# Designing an antibody Fv against a streptococcal DNA-binding protein

The target, a DNA-binding protein from Streptococcus: MRKRSLREIRKHRRLTQEELALQTGISIRTIARYEKDVAMLRRAKYEKLRLIAAALSVSVDDIFLDDTSVFMKLKH

The starting Fv, numbered sequentially along each chain: VH: QVQLVQSGAEVKKPGASVKVSCKAFGYTFTSYFIHWVRQAPGQGLEWVGWINPQLGFTKYAQKFQGRVTMTRDTSISTAYMELSRLRSDDTAVYYCARLGLLDRGLFFDVWGQGTMVTVSS VL: DIQMTQSPSSVSASVGDRVTIACRASQDVDYSVNWYQQRPGKAPQLLIYAADKLQSGVPSRFSGSGSGTDFTLTINSLQPEDFATYYCQQNYDNPLTFGGGTKLEIK

Structure prediction before any mutation:
Amino acid sequence: MRKRSLREIRKHRRLTQEELALQTGISIRTIARYEKDVAMLRRAKYEKLRLIAAALSVSVDDIFLDDTSVFMKLKH
Amino acid sequence: QVQLVQSGAEVKKPGASVKVSCKAFGYTFTSYFIHWVRQAPGQGLEWVGWINPQLGFTKYAQKFQGRVTMTRDTSISTAYMELSRLRSDDTAVYYCARLGLLDRGLFFDVWGQGTMVTVSS
Amino acid sequence: DIQMTQSPSSVSASVGDRVTIACRASQDVDYSVNWYQQRPGKAPQLLIYAADKLQSGVPSRFSGSGSGTDFTLTINSLQPEDFATYYCQQNYDNPLTFGGGTKLEIK
């Protein structure tokens, strides 16, 4: 089963980067960087990842598709 | 119809704290972030921070970190900004503003009338 | 932080004039710039959002342009009610920042 990129999930939910920024309080710049650079997204604080996941109606675990260790970053 | 109504003017001494309220009318309070912006007399606009009214999450400008606290009471659709250890250069009009969105633009679409806070020795 | 440098700081003009106000961002902010009008003793009011989009109820003599780092507000055929202070503001990155303002005065 393929995990989806942040951009794919956002576009599937029909949200713009601006709408995601509105819902999360995360700046447009940071969202754009997270979508462009998966390593930066992997290093984001868990609280930011949780806000993004909630806005997109997914779990944090659903987001990363490019690194097999991504799911190991999830904290409870 | 849609409006933000702020508490009245305050006069404080250096070292004191002030708490400004911002009550929302005519929309779902928890659906929009509330930002706080201040303006010293004769000066420009300065962003202080924001609060997510649904979750209570906040972000503050670095210069206010450690001195400002933003809270809300969702049962009365009211946001608060408290600024502590006041100095004379905190004298300003403090505005609350709602962050809105249209056509991929983010902007402050509704502003409170402002609350003058005067800090004098 | 992204600095917004606004020029001129003041301008004196006559009714009917065309006035141009510039705003420069210290970093690329794409189209994420707004313009506000503030009359004395009043809260700011939105004029232009997303660089060039006119807020509902704003007269068509106001227009905005620009992207990236250079932005312009233009007022065609200045009216008496346009004498106010104008602020640009970026919403691309935190902290959100405003230009220093441009005070428009009647000659």

All structures and binding effects here are inferred by computation, not observed.

1. In the starting design, our first reference, heavy-chain F57 (CDR-H2) and L99 (CDR-H3) rest on target L51 and L22, respectively. Light-chain S32 (CDR-L1) grazes target I28, while light-chain D93 (CDR-L3) hydrogen-bonds to target S27 and salt-bridges R29. Would heavy-chain F57R/L99I with light-chain S32W/D93Q make binding worse or better? Prediction: Far worse. No reliable binding arrangement emerges. Losing the salt bridge may contribute, but the four replacements cannot be judged separately.

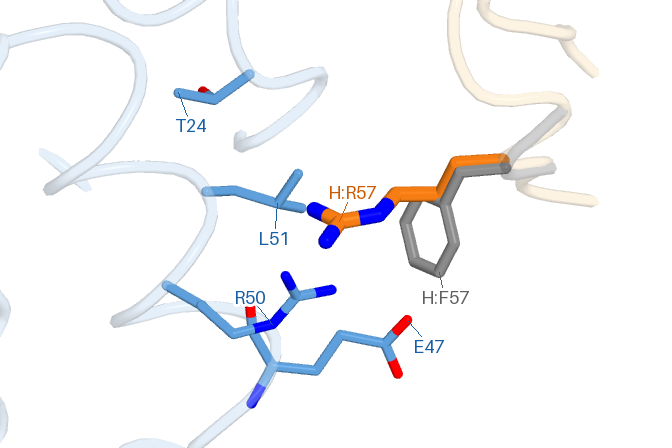
Heavy-chain F57R is overlaid on the reference pose near target T24, E47, R50 and L51, with the old side chain gray, the new orange and the target blue. Only one of the repeated predictions is pictured each time, with dashes for its possible hydrogen bonds; only those that persist from model to model count as bonds in the text.

2. Heavy-chain F33 (CDR-H1) lies against target Q23, T24 and G25, and heavy-chain R104 (CDR-H3) against target T16 and E18. In CDR-L3, light-chain N91 brushes target I28, and light-chain N94 brushes target G25 and S27. What comes of heavy-chain F33P/R104G with light-chain N91V/N94Y? Prediction: A reduction in binding. The modelled complex is too uncertain for contacts to explain it.

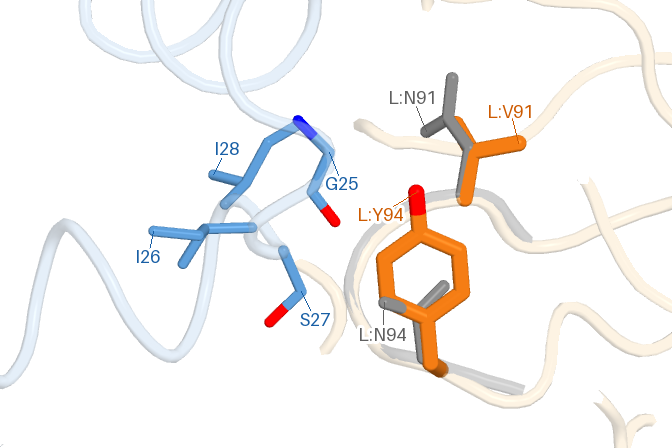
Light-chain N91V/N94Y is overlaid on the reference pose near target G25, I26, S27 and I28.

3. Heavy-chain L101 (CDR-H3) covers target E18, E19 and L22 along a helix, and light-chain N91 skims target I28. Assume heavy-chain L101N and light-chain N91T are introduced. Does binding drop? Prediction: Yes, steeply, leaving no dependable pose. Polar asparagine may be a poor substitute for leucine against target L22, although either replacement could be responsible.

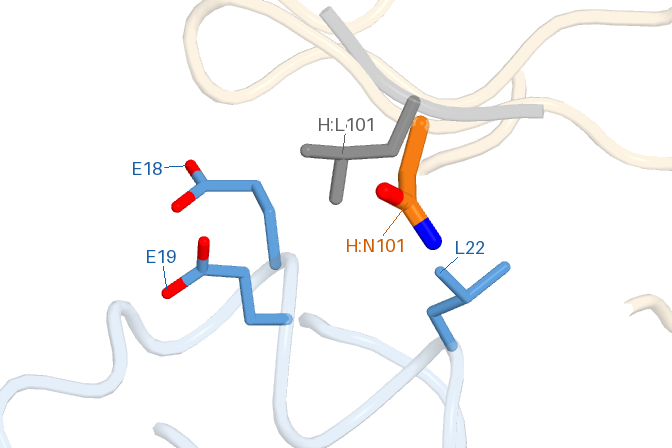
Heavy-chain L101N is overlaid on the reference pose beside target E18, E19 and L22.

4. Light-chain Y92 (CDR-L3) packs against target I28 and R29 and forms backbone-to-backbone hydrogen bonds with both. Heavy-chain F33 covers target Q23 to G25. Can the mutant with heavy-chain F33Y and light-chain Y92F out-bind the reference? Prediction: No, it falls far short. One ring gains a hydroxyl and the other loses one, but without a trustworthy pose we cannot tell which matters.

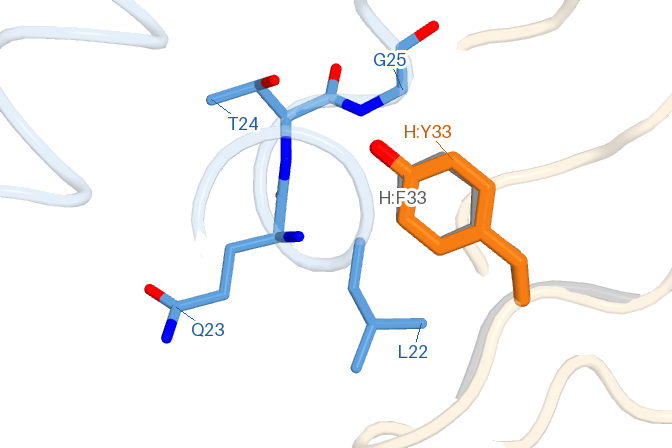
Heavy-chain F33Y is overlaid on the reference pose beside target L22 to G25.

5. Light-chain Q27 (CDR-L1) hydrogen-bonds to target R29, while heavy-chain L101 meets target E18, E19 and L22. Does heavy-chain L101W with light-chain Q27I improve or spoil binding? Prediction: It spoils it badly, and the Fv cannot be placed with confidence. Isoleucine cannot supply glutamine's side-chain hydrogen bond, and tryptophan may crowd the helix.

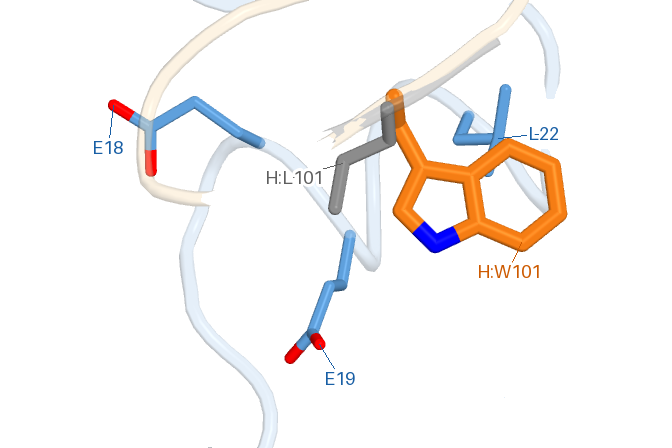
Heavy-chain L101W is overlaid on the reference pose beside target E18, E19 and L22.

6. Light-chain S32 hardly reaches target I28, whereas light-chain Y92 holds target I28 and R29. Is light-chain S32Y/Y92F better, worse or the same as the reference for binding? Prediction: Better, and it becomes the reference. Light-chain Y32 hydrogen-bonds to target E18 and packs against E18 and I28. Light-chain F92 keeps the old contacts, and heavy-chain F57 gains packing with target R50. Tyrosine's longer reach at position 32 plausibly explains the gain, though neither replacement is tested alone.

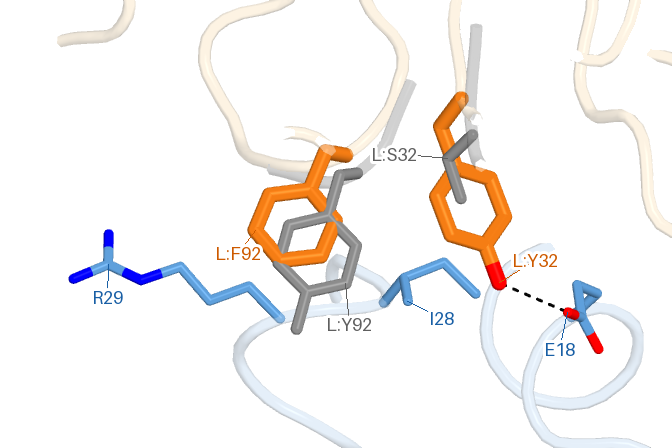
Light-chain S32Y/Y92F is shown with target E18, I28 and R29.

7. Light-chain F92 now engages target I28 and R29 through both packing and backbone bonds. Would light-chain F92S make binding worse or better? Prediction: Worse. Serine keeps only the backbone bond to target R29, although light-chain D28 gains a backbone hydrogen bond to that arginine. The ring probably supplies packing surface that a small polar side chain cannot.

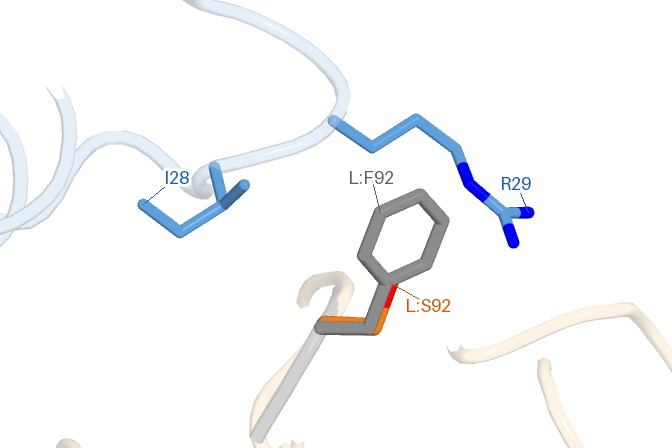
Light-chain F92S is shown with target I28 and R29.

8. Heavy-chain L106 (CDR-H3) spans target L22 and I28, and heavy-chain F33 still covers target Q23 to G25. What is the binding outcome of heavy-chain F33W/L106R? Prediction: A large reduction, with no credible pose. Arginine may bring an unwelcome charge to two hydrophobic side chains, tryptophan may be too bulky, or both.

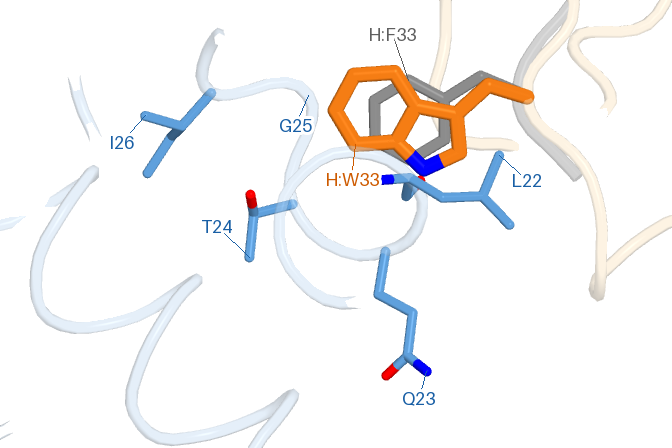
Heavy-chain F33W is overlaid on the reference pose beside target L22 to I26.

9. Heavy-chain R104 leans on target E18. Assume heavy-chain R104G is introduced alone. Does binding drop? Prediction: Yes, it drops. Glycine scarcely contacts target E18. The likely costs are lost packing, a looser loop and the removal of a positive charge beside an acidic residue.

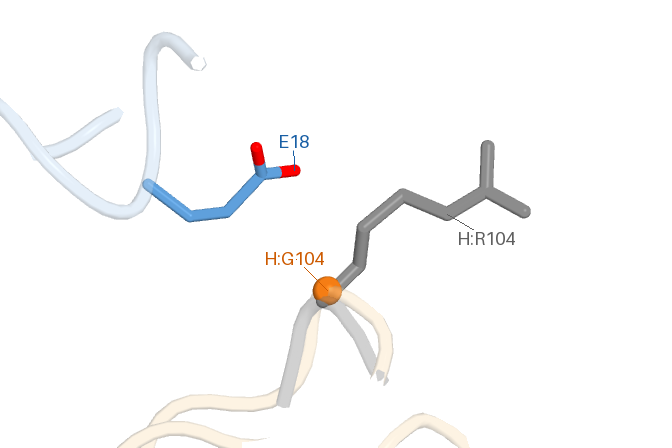
Heavy-chain R104G is shown with target E18.

10. Heavy-chain W50 (CDR-H2) sits on target G25, and heavy-chain L101 on target E18, E19 and L22. Light-chain Y32 engages target E18 and I28, and light-chain D93 holds target S27 and R29. Can heavy-chain W50S/L101F with light-chain Y32L/D93Y out-bind the reference? Prediction: No, it trails by a wide margin, and its placement is uncertain. Giving up a broad ring, a hydrogen-bonding hydroxyl and a salt bridge together probably costs too much.

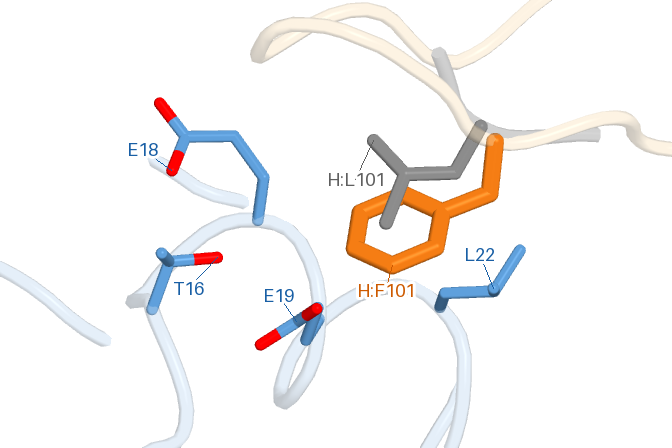
Heavy-chain L101F is overlaid on the reference pose near target T16, E18, E19 and L22.

11. Heavy-chain N52 and L55 (CDR-H2) make no consistent target contact. Heavy-chain G100 (CDR-H3) grazes target L22, which heavy-chain L101 covers along with target E18 and E19. Does heavy-chain N52S/L55Q/G100A/L101F improve or spoil binding? Prediction: It spoils it. On the heavy chain, S52 still has no steady partner, Q55 and A100 make only glancing contacts, and F101 loses target L22. Heavy-chain F57, R104 and L106 also lose their packing with target R50, E18 and I28, respectively. Added bulk in CDR-H3 may disturb the surrounding fit.

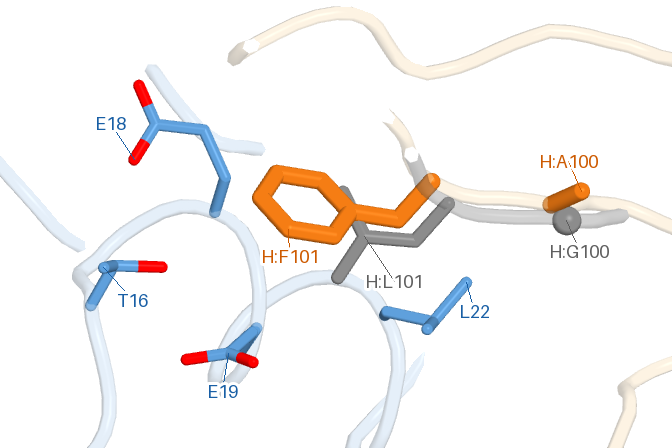
Heavy-chain G100A/L101F is shown with target T16, E18, E19 and L22.

12. Return to heavy-chain R104, lying against target E18. Does heavy-chain R104T bind better, worse or the same as the reference? Prediction: Worse. Threonine still packs there, but light-chain Y31 (CDR-L1) loses its hydrogen bond to target E18, and light-chain F92 its backbone bond to target I28. Since glycine also falls short, arginine's charge or length probably matters beyond simple contact.

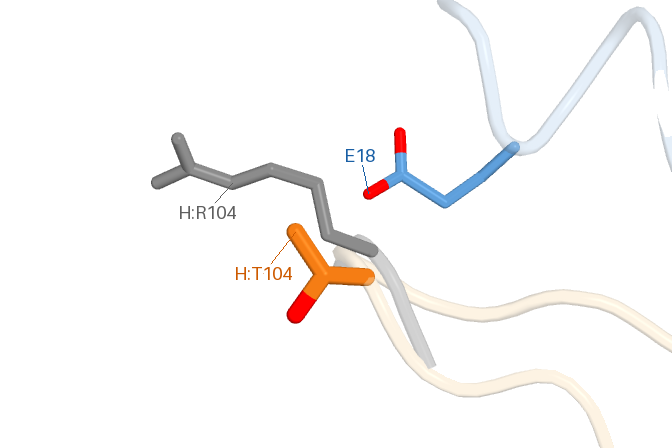
Heavy-chain R104T is shown with target E18.

13. Heavy-chain F33 covers target Q23, T24 and G25, where a helix gives way to a loop. Would heavy-chain F33P alone make binding worse or better? Prediction: Better, and this mutant becomes the reference. Proline settles against target L22, heavy-chain W50 gains target T24, and heavy-chain N52 hydrogen-bonds to the backbone of target Q23. Target I28 loses its packing with heavy-chain L106 and its backbone bond with light-chain F92. The compact ring may let CDR-H2 approach more closely, which would fit the poor showing of mutants carrying tyrosine or tryptophan here. Mutant 2 also has this proline, so its loss probably reflects its other replacements or its different background.

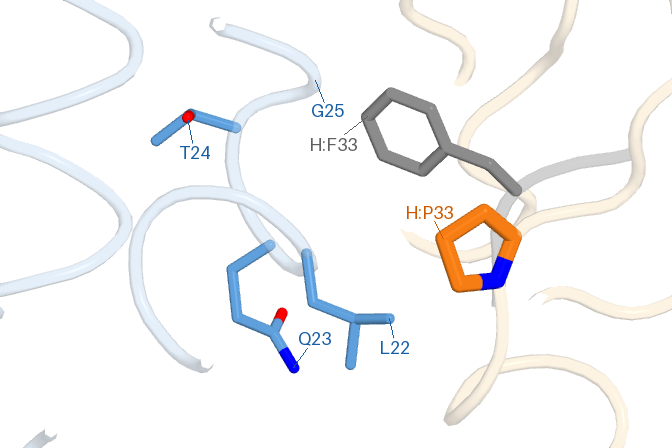
Heavy-chain F33P is shown with target L22, Q23, T24 and G25.

14. Heavy-chain N52 now bonds to the backbone of target Q23, and heavy-chain L106 rests on target L22. What is the binding outcome of heavy-chain N52Q/L106Q? Prediction: A large reduction. Heavy-chain Q52 merely brushes target Q23, while heavy-chain Q106 bonds to the backbone of target E18 and packs against L22 and I28. Light-chain F92 trades packing with target I28 for a backbone bond. The longer amide at 52 may miss its partner, and burying a polar group at 106 may cost more than its new contacts repay.

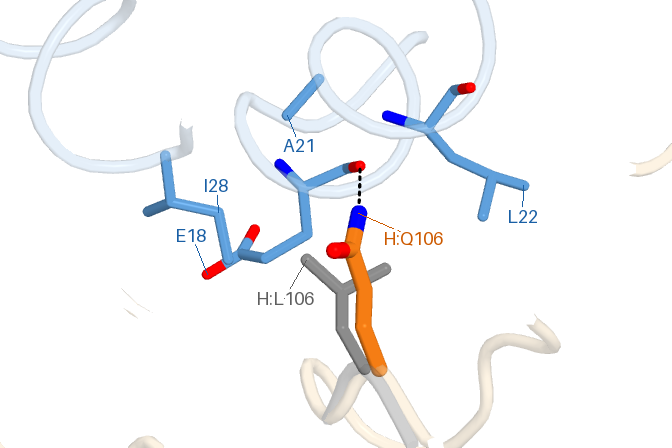
Heavy-chain L106Q is shown with target E18, A21, L22 and I28.

15. Heavy-chain F57 and L99 rest on target L51 and L22, respectively. Light-chain N91 grazes target I28, and light-chain N94 now hydrogen-bonds to the backbone of target G25. Assume heavy-chain F57R/L99Y and light-chain N91V/N94Y are introduced. Does binding drop? Prediction: No, it rises, giving a new reference. Heavy-chain R57 keeps target L51, and light-chain Y94 trades the bond to target G25 for packing with S27. Heavy-chain Y99 and light-chain V91 make only faint contacts, and heavy-chain W50 and N52 lose their recent gains. Arginine might suit the nearby acidic target E47, but the contacts do not clearly explain the improvement, and no single replacement can claim it.

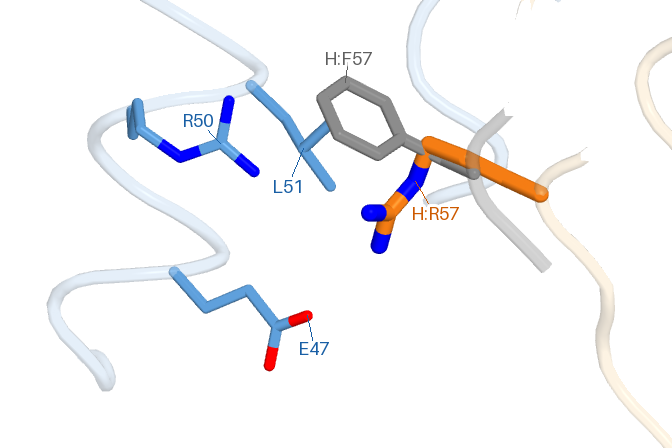
Heavy-chain F57R is shown with target E47, R50 and L51.

Mutant 15 is the best design overall, with a confidently modelled interface and far better predicted binding than the start. It carries heavy-chain F33P/F57R/L99Y and light-chain S32Y/N91V/Y92F/N94Y.

Its sequence: VH: QVQLVQSGAEVKKPGASVKVSCKAFGYTFTSYPIHWVRQAPGQGLEWVGWINPQLGRTKYAQKFQGRVTMTRDTSISTAYMELSRLRSDDTAVYYCARYGLLDRGLFFDVWGQGTMVTVSS VL: DIQMTQSPSSVSASVGDRVTIACRASQDVDYYVNWYQQRPGKAPQLLIYAADKLQSGVPSRFSGSGSGTDFTLTINSLQPEDFATYYCQQVFDYPLTFGGGTKLEIK

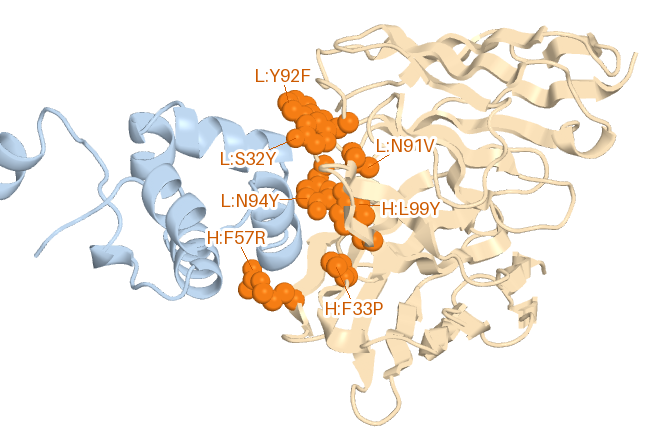
The final complex shows the target in pale blue, the binder in pale orange and side chains changed from the start as orange spheres.

So what does this target want from a binder? Around target E18, the predictions favor a positive charge and hydrogen-bond donors: heavy-chain R104, which forms a salt bridge in the final model, and light-chain Y31 and Y32. Along the helix bearing target E18, E19 and L22, they favor modestly sized nonpolar side chains, heavy-chain P33, L101 and L106, with the broad ring of heavy-chain W50 over target G25 in the adjoining loop. Around target S27 and R29, they favor an aromatic ring at light-chain 92, acidic light-chain D93 and polar light-chain Q27. Heavy-chain R57 and light-chain Y94 also provide packing, but are supported only as part of a group.

The predictions argue most directly against shrinking light-chain 92 to serine or exchanging heavy-chain R104 for a short, neutral residue. More tentatively, since these replacements come in combinations, they discourage larger rings at heavy-chain 33, aromatic or polar residues at heavy-chain 101, polar or charged residues at heavy-chain 106, and loss of the acid at light-chain 93.